Biochemist: The target is a monooxygenase from Pseudomonadota, possibly just one domain of it: MATVLVRYHLSNIPPRSDVMEIMMLSAQNKFKGLPHLHSKQFCYDEKTGDGLSVYLWDSRANAEAFFTKEFIDNFTEKFGAVPSLEYYDTLLTVDNRVGDIVVEE

The starting binder is a nanobody, numbered sequentially along its chain: QVQLQESGGGLVQPGGSLRLSCAASGRTDSIYGMSWFRQAPGKEREFVAVASWSTTSAFYADSVQGRFTVSRDDAKNTVYLQMNSLKPEDTAVYYCAILYNERNGRWERYWGQGTQVTVSS

Structure prediction before any mutation:
Amino acid sequence: MATVLVRYHLSNIPPRSDVMEIMMLSAQNKFKGLPHLHSKQFCYDEKTGDGLSVYLWDSRANAEAFFTKEFIDNFTEKFGAVPSLEYYDTLLTVDNRVGDIVVEE
Amino acid sequence: QVQLQESGGGLVQPGGSLRLSCAASGRTDSIYGMSWFRQAPGKEREFVAVASWSTTSAFYADSVQGRFTVSRDDAKNTVYLQMNSLKPEDTAVYYCAILYNERNGRWERYWGQGTQVTVSS
Repeated sequence: MATVLVRYHLSNIPPRSDVMEIMMLSAQNKFKGLPHLHSKQFCYDEKTGDGLSVYLWDSRANAEAFFTKEFIDNFTEKFGAVPSLEYYDTLLTVDNRVGDIVVEE
Repeated sequence: QVQLQESGGGLVQPGGSLRLSCAASGRTDSIYGMSWFRQAPGKEREFVAVASWSTTSAFYADSVQGRFTVSRDDAKNTVYLQMNSLKPEDTAVYYCAILYNERNGRWERYWGQGTQVTVSS
């Protein structure tokens, strides 16, 4: 399991409702049912224009296969700056919606 | 610049149907999505639906899911809102809106003028 943090900034700081529409369409078009992706959290601070996406992937290799140069270039064009990407091994998960502690492999 | 022209509002009985239209003109090459919002008297404007400009994806508010459908005519740069099984609670001014990606990290919203929908016996 791998966690990826993607940080970005929207330069004209659009209101939360506008960003929600971007996120809803992105979720429907790209992420719902995406193989190897366990979850994605879409976060935005409308006071600063800062965005954060938190991905949980089944492996680092599959995460790296998703974050291609083409993906990063398209993202950069859309948001005006290169996003920051950080990769972490996910060792342990607590998910109280299913009521369990998961040791990740 | 982008300009929006909406039409199709009117008076309809409960259980009836209406189809709203919203045509976009001008710089349409950077439109990301086209949305419908509504505002009932004395209430805040609320989201109804959004259609992706480049794909067939759409997202709906829970209150209209299964009754309203968005569709698009690419040749006319027009989005439609088909409203079925209308209820008195659907009475509102309906606004077309677009979300425009100006590139370089800028995102702008543009609104139409609104069209009245009245659902009454």

How does it sit?

Structural biologist: The structures and outcomes here all come from computer prediction, not measurement. The nanobody lies along the target helix spanning D18 to N29. Its CDR1 and framework meet target E21, while CDR2 reaches M24, L25 and N29. CDR3 touches that helix, the loop around target N12, and F79 on another helix.

Biochemist: The first candidate combines G33S in CDR1 and N101L in CDR3. G33 has no steady contact, and N101 grazes target K78. Does it gain or lose affinity?

Structural biologist: It gains predicted affinity and becomes the running best. S33 hydrogen-bonds to target E21, and L101 packs against target I22 and K78, although binder F47 and G105 each lose a contact. The new hydroxyl, the added hydrophobic surface or both could be responsible.

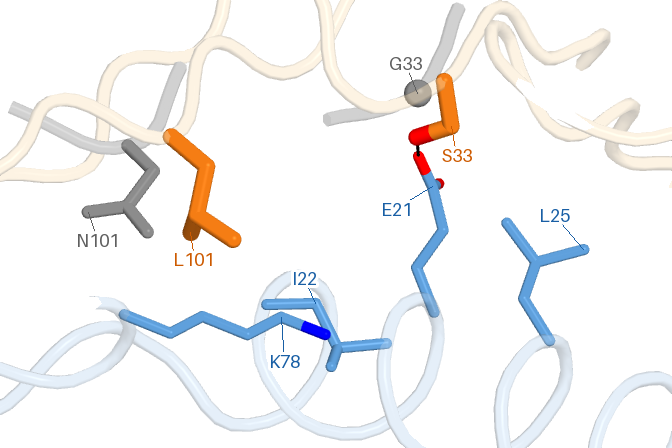
G33S and N101L beside target E21, I22, L25 and K78, with old side chains gray, new ones orange and target residues blue. Each close-up shows one of several predicted models, with close polar atoms joined by dashes; some don't hold up in repeat predictions, and the text doesn't count them.

Biochemist: In CDR3, L99 rests on target D18 and I22, and R106 brushes N12. What's the verdict on L99F with R106H?

Structural biologist: Unfavorable: weaker predicted binding. Both replacements keep the same partners, so the contacts don't explain the loss.

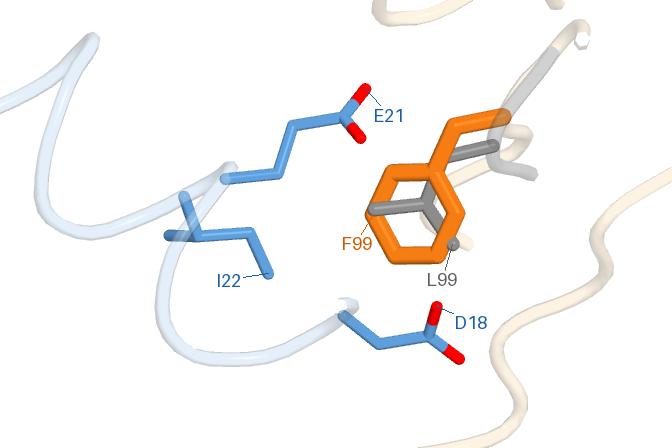
L99F with target D18, E21 and I22.

Biochemist: S33 bonds to target E21, and CDR3's R109 forms salt bridges with D18 and E21. How does affinity change with S33R and R109Q?

Structural biologist: Predicted affinity falls sharply, and no reliable pose emerges. Glutamine lacks the charge that complements those carboxylates, and arginine may be too large for position 33.

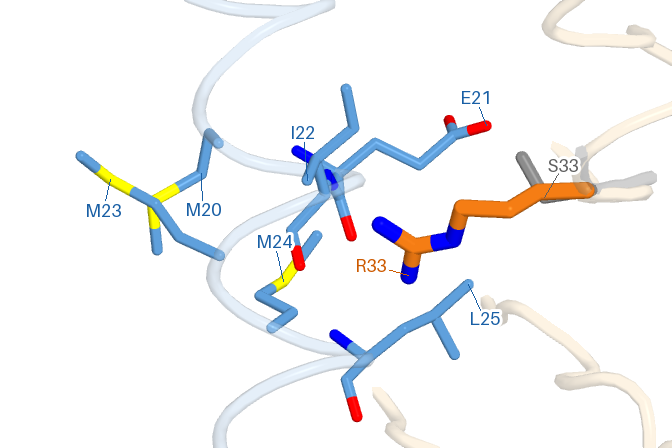
S33R overlaid on the earlier pose, along target M20 to L25.

Biochemist: CDR2's F59 lies against target M24, and R109 pairs with the two acids. Does F59D with R109S gain or lose?

Structural biologist: It loses heavily in the prediction, with no trustworthy placement. Serine cannot form salt bridges, and aspartate is a poor partner for methionine; either could matter.

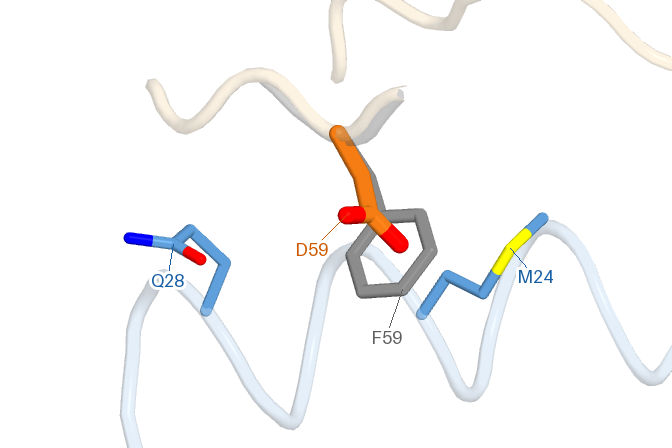
F59D overlaid on the earlier pose, near target M24 and Q28.

Biochemist: S57 in CDR2 packs against target N29 and hydrogen-bonds to it. Your verdict on S57A?

Structural biologist: Favorable: stronger predicted binding, making this the running best. A57 sits against target Q28 and N29. The hydrogen bond seems dispensable, perhaps because water satisfies those polar groups equally well.

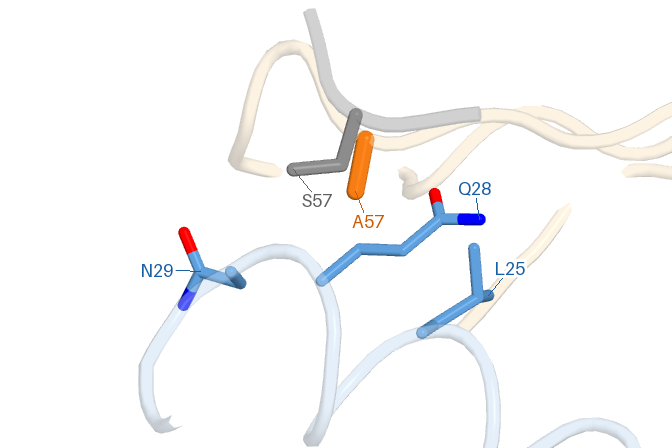
S57A with target L25, Q28 and N29.

Biochemist: In CDR3, L99 now touches target D18, E21 and I22, L101 covers K78 to G80, and G105 skims S11 and G80. What follows from L99F, L101G and G105V?

Structural biologist: Predicted affinity drops steeply, and the pose is uncertain. Glycine removes the leucine's packing surface, while valine restricts a flexible backbone position and phenylalanine adds bulk. Their effects can't be separated.

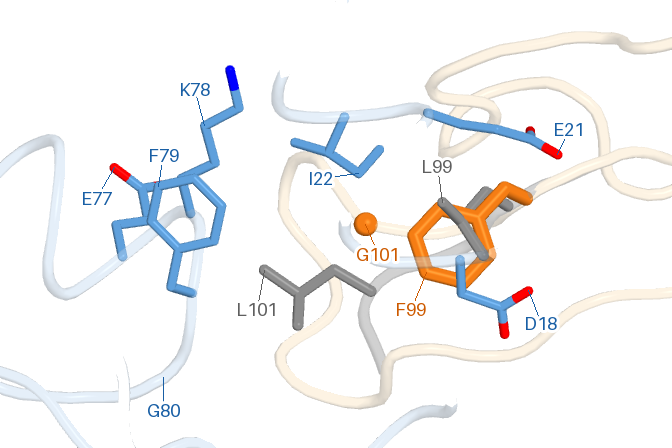
L99F and L101G with target D18, E21, I22 and E77 to G80.

Biochemist: CDR1's Y32 bonds to the backbone of target I22 and packs against I22, L25 and F79. F59 touches target M24 and L25, and R106 touches N12. Do Y32M, F59A and R106N together gain or lose?

Structural biologist: They gain predicted affinity, and all three carry forward. M32 keeps only target I22, A59 keeps M24, and binder L101 loses target K78. N106 still meets target N12 and adds a hydrogen bond to S11. That bond may help, but no mutation is isolated.

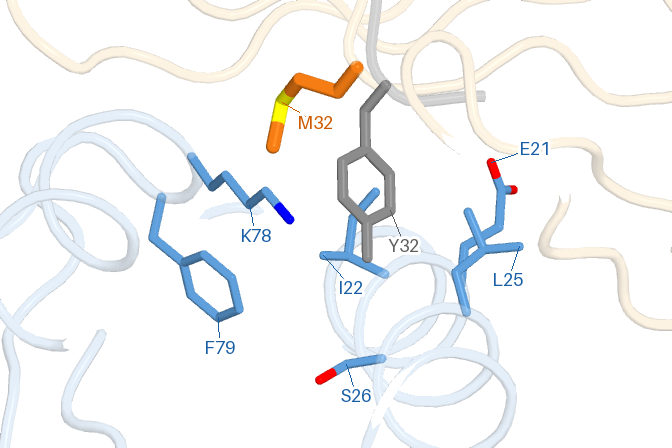
Y32M with target I22, L25, K78 and F79.

Biochemist: In CDR2, T55 touches target N29, and A57 touches L25 and N29. CDR3's N104 grazes target S11. What's the verdict on T55H, A57I and N104F?

Structural biologist: Unfavorable: binding is predicted to weaken. H55 leaves target N29 and only skims K78, I57 keeps just N29, and F104 still only grazes S11. The extra bulk apparently buys no useful packing.

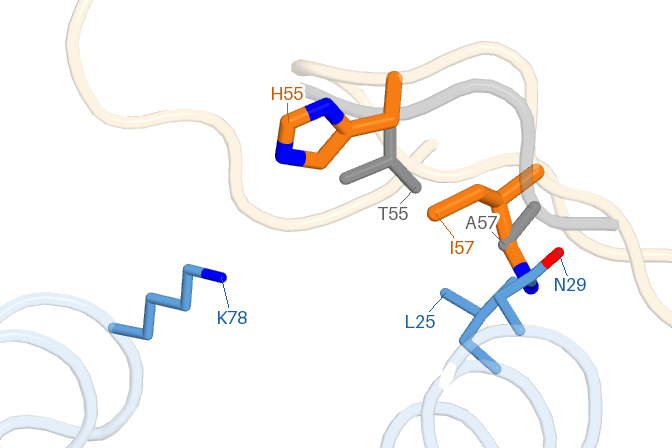
T55H and A57I with target L25, N29 and K78.

Biochemist: With T55 against target N29 and L99 against D18 and I22, what do T55V and L99F do?

Structural biologist: Predicted affinity falls a long way. V55 has no steady contact, while F99 keeps the leucine's partners. Binder M32, F47 and S52 lose packing, although F37 gains target E21 and the A58 backbone bonds to N29. The pair may subtly disturb how the nanobody sits.

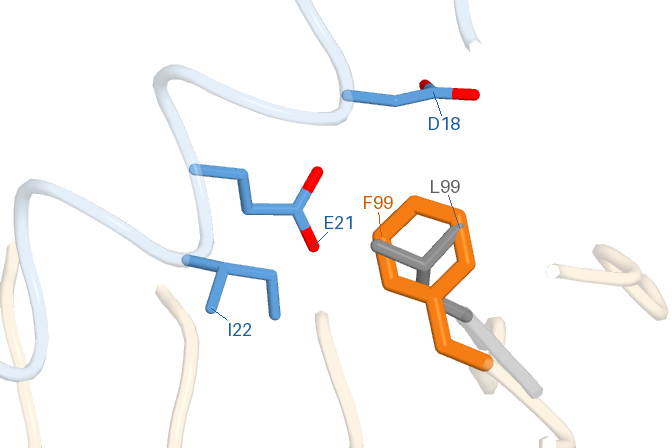
L99F near target D18, E21 and I22.

Biochemist: A57 rests on target L25 and N29. Does restoring serine with A57S gain or lose?

Structural biologist: Neither; predicted affinity is about the same, and alanine stays. S57 keeps both contacts and hydrogen-bonds to the side chain and backbone of target N29. Again those bonds seem to add little, though alanine's earlier advantage doesn't recur in this background.

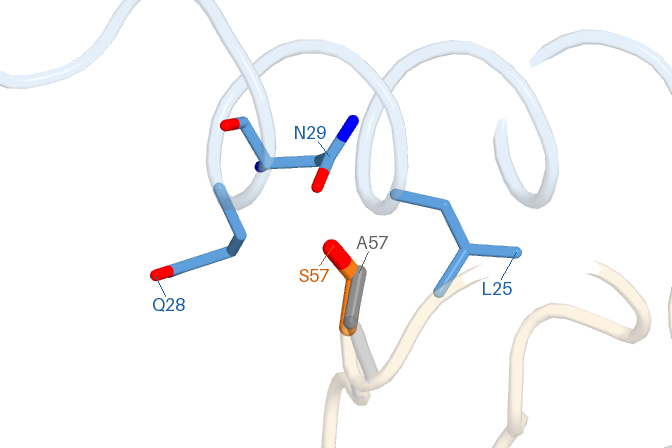
A57S beside target L25, Q28 and N29.

Biochemist: CDR3's W107 packs against target L10, P14, D18, V19, I22 and F79, and bonds to N12 through its backbone and to the backbone of F79. L99 touches target D18 and I22. Your verdict on L99Y with W107L?

Structural biologist: Strongly unfavorable in the prediction, with no dependable pose. Leucine probably can't fill the tryptophan's largely hydrophobic pocket, and it has no side-chain hydrogen-bond donor. Tyrosine at 99 may contribute too.

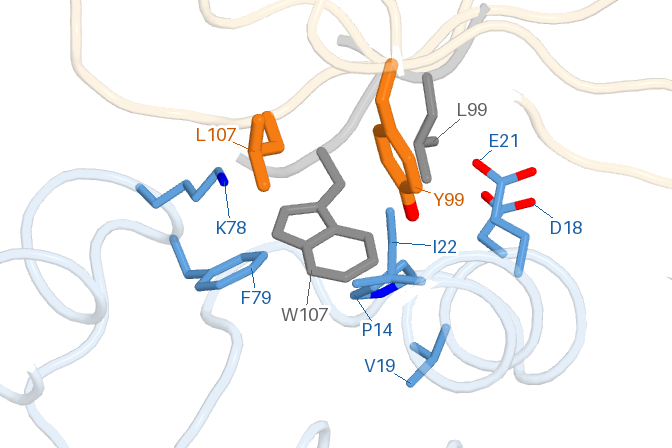
L99Y and W107L with target P14, D18, V19, I22 and F79.

Biochemist: A57 contacts target L25 and N29, while its neighbor A58 brushes L25 and Q28. How does affinity respond to A57Y and A58I?

Structural biologist: Predicted affinity falls sharply. Y57 meets target Q28 and N29, I58 has no steady partner, and binder F47 and A59 both lose target M24. Larger side chains may push this edge off the helix.

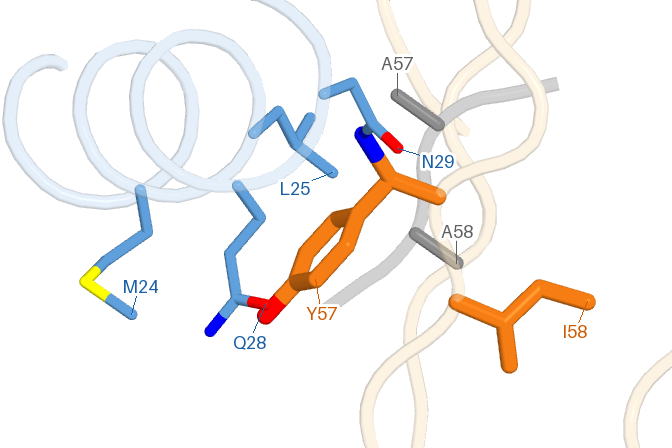
A57Y and A58I with target M24, L25, Q28 and N29.

Biochemist: L99 packs against target D18 and I22, L101 against F79 and G80, and R109 pairs with D18 and E21. Does the candidate with L99N, L101Y and R109A gain or lose?

Structural biologist: It loses a great deal of predicted affinity and can't be placed with confidence. Both leucines and the positive charge go at once. Every replacement of R109 has fared this way, suggesting the salt bridges matter, though other mutations always accompany it.

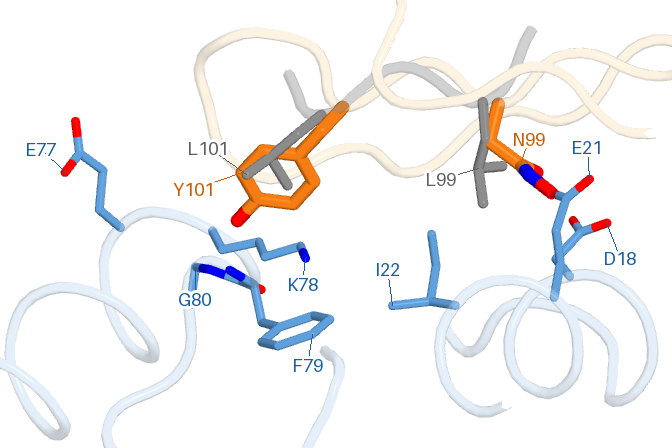
L99N and L101Y with target D18, E21, I22 and E77 to G80.

Biochemist: S52 in CDR2 sits against target L25. What's the verdict on S52Y?

Structural biologist: Unfavorable: much weaker predicted binding. The pose shifts, putting Y52 against target M20, E21 and M24. Binder M32, S33 and F47 make new contacts, but F47, V50 and T55 lose target M24, L25 and N29, respectively. The ring probably doesn't fit the serine's space.

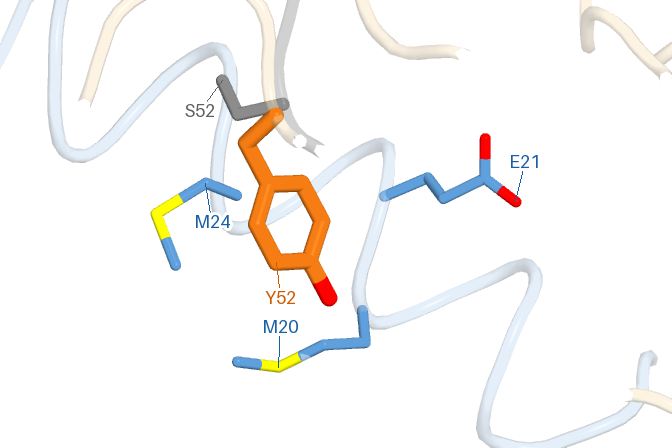
S52Y with target M20, E21 and M24, the old binder overlaid on the variant's pose.

Biochemist: A58 makes only glancing contact with target L25 and Q28. What does A58T do?

Structural biologist: Predicted affinity holds roughly steady, so the running best stands. Threonine grazes the same residues, suggesting this side chain contributes little.

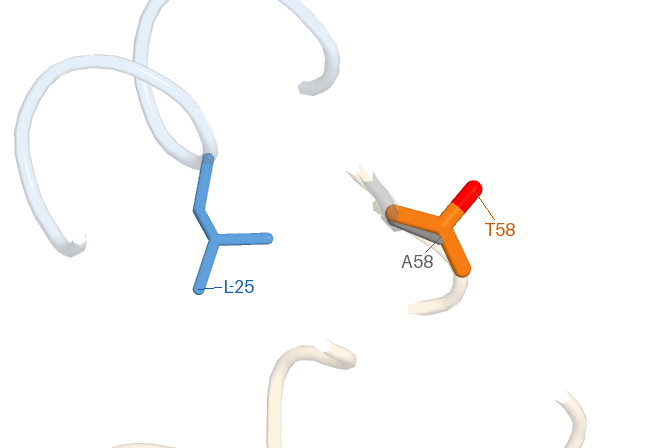
A58T near target L25.

Biochemist: CDR1's S35 hydrogen-bonds to target E21, N104 skims S11, and W107 occupies the pocket between P14, I22 and F79. Do S35R, N104Y and W107I gain or lose?

Structural biologist: They lose heavily in the prediction, leaving no credible pose. Isoleucine, like leucine, probably underfills the pocket, and arginine may crowd position 35 despite its suitable charge. None can be singled out.

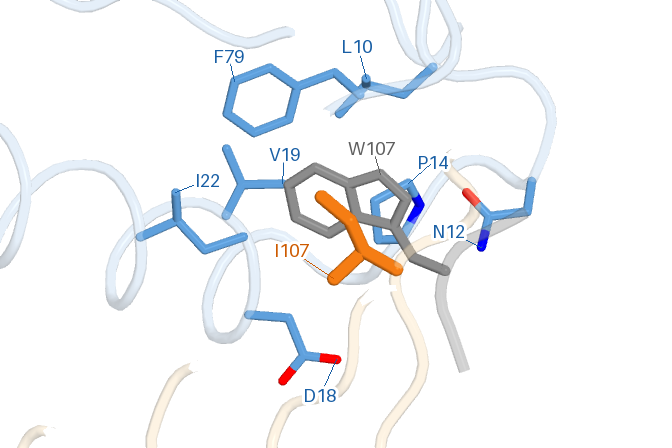
W107I with target L10, N12, P14, V19, I22 and F79.

Biochemist: Which design is best overall?

Structural biologist: The one carrying Y32M, G33S, S57A, F59A, N101L and R106N. Its predicted binding is far better than the starting design's, with a confidently modelled interface: QVQLQESGGGLVQPGGSLRLSCAASGRTDSIMSMSWFRQAPGKEREFVAVASWSTTAAAYADSVQGRFTVSRDDAKNTVYLQMNSLKPEDTAVYYCAILYLERNGNWERYWGQGTQVTVSS

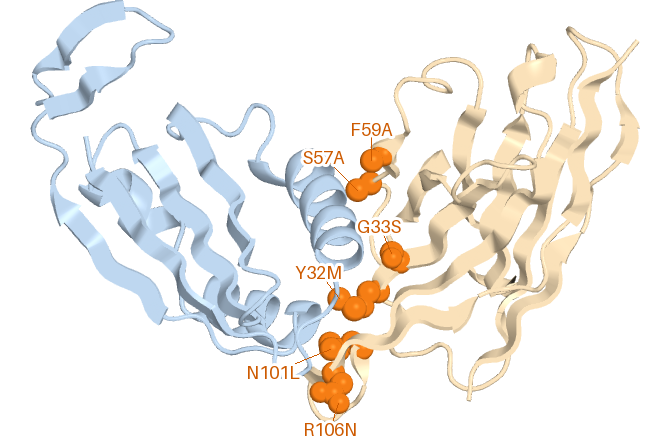
The final complex, with the target pale blue, the binder pale orange and side chains that differ from the start as orange spheres.

Biochemist: So what does this target want from a binder?

Structural biologist: The predictions favor arginine at binder 109 against target D18 and E21, with serines at 33 and 35 also bonding to E21. They favor tryptophan at 107 in the pocket lined by target L10, P14, V19, I22 and F79, leucine at 99 against I22, and leucine at 101 against F79 and G80. Asparagine at 106 suits the target's S11 and N12, and methionine at 32 suffices against I22.

Along target M24, L25 and N29, they favor compact binder side chains: serine at 52, threonine at 55, alanine or serine at 57, and alanine at 59. They argue against bulk at 52 or 57, aromatic rings at 99, and giving up R109 or W107, though of these warnings only the one at 52 rests on a single mutation.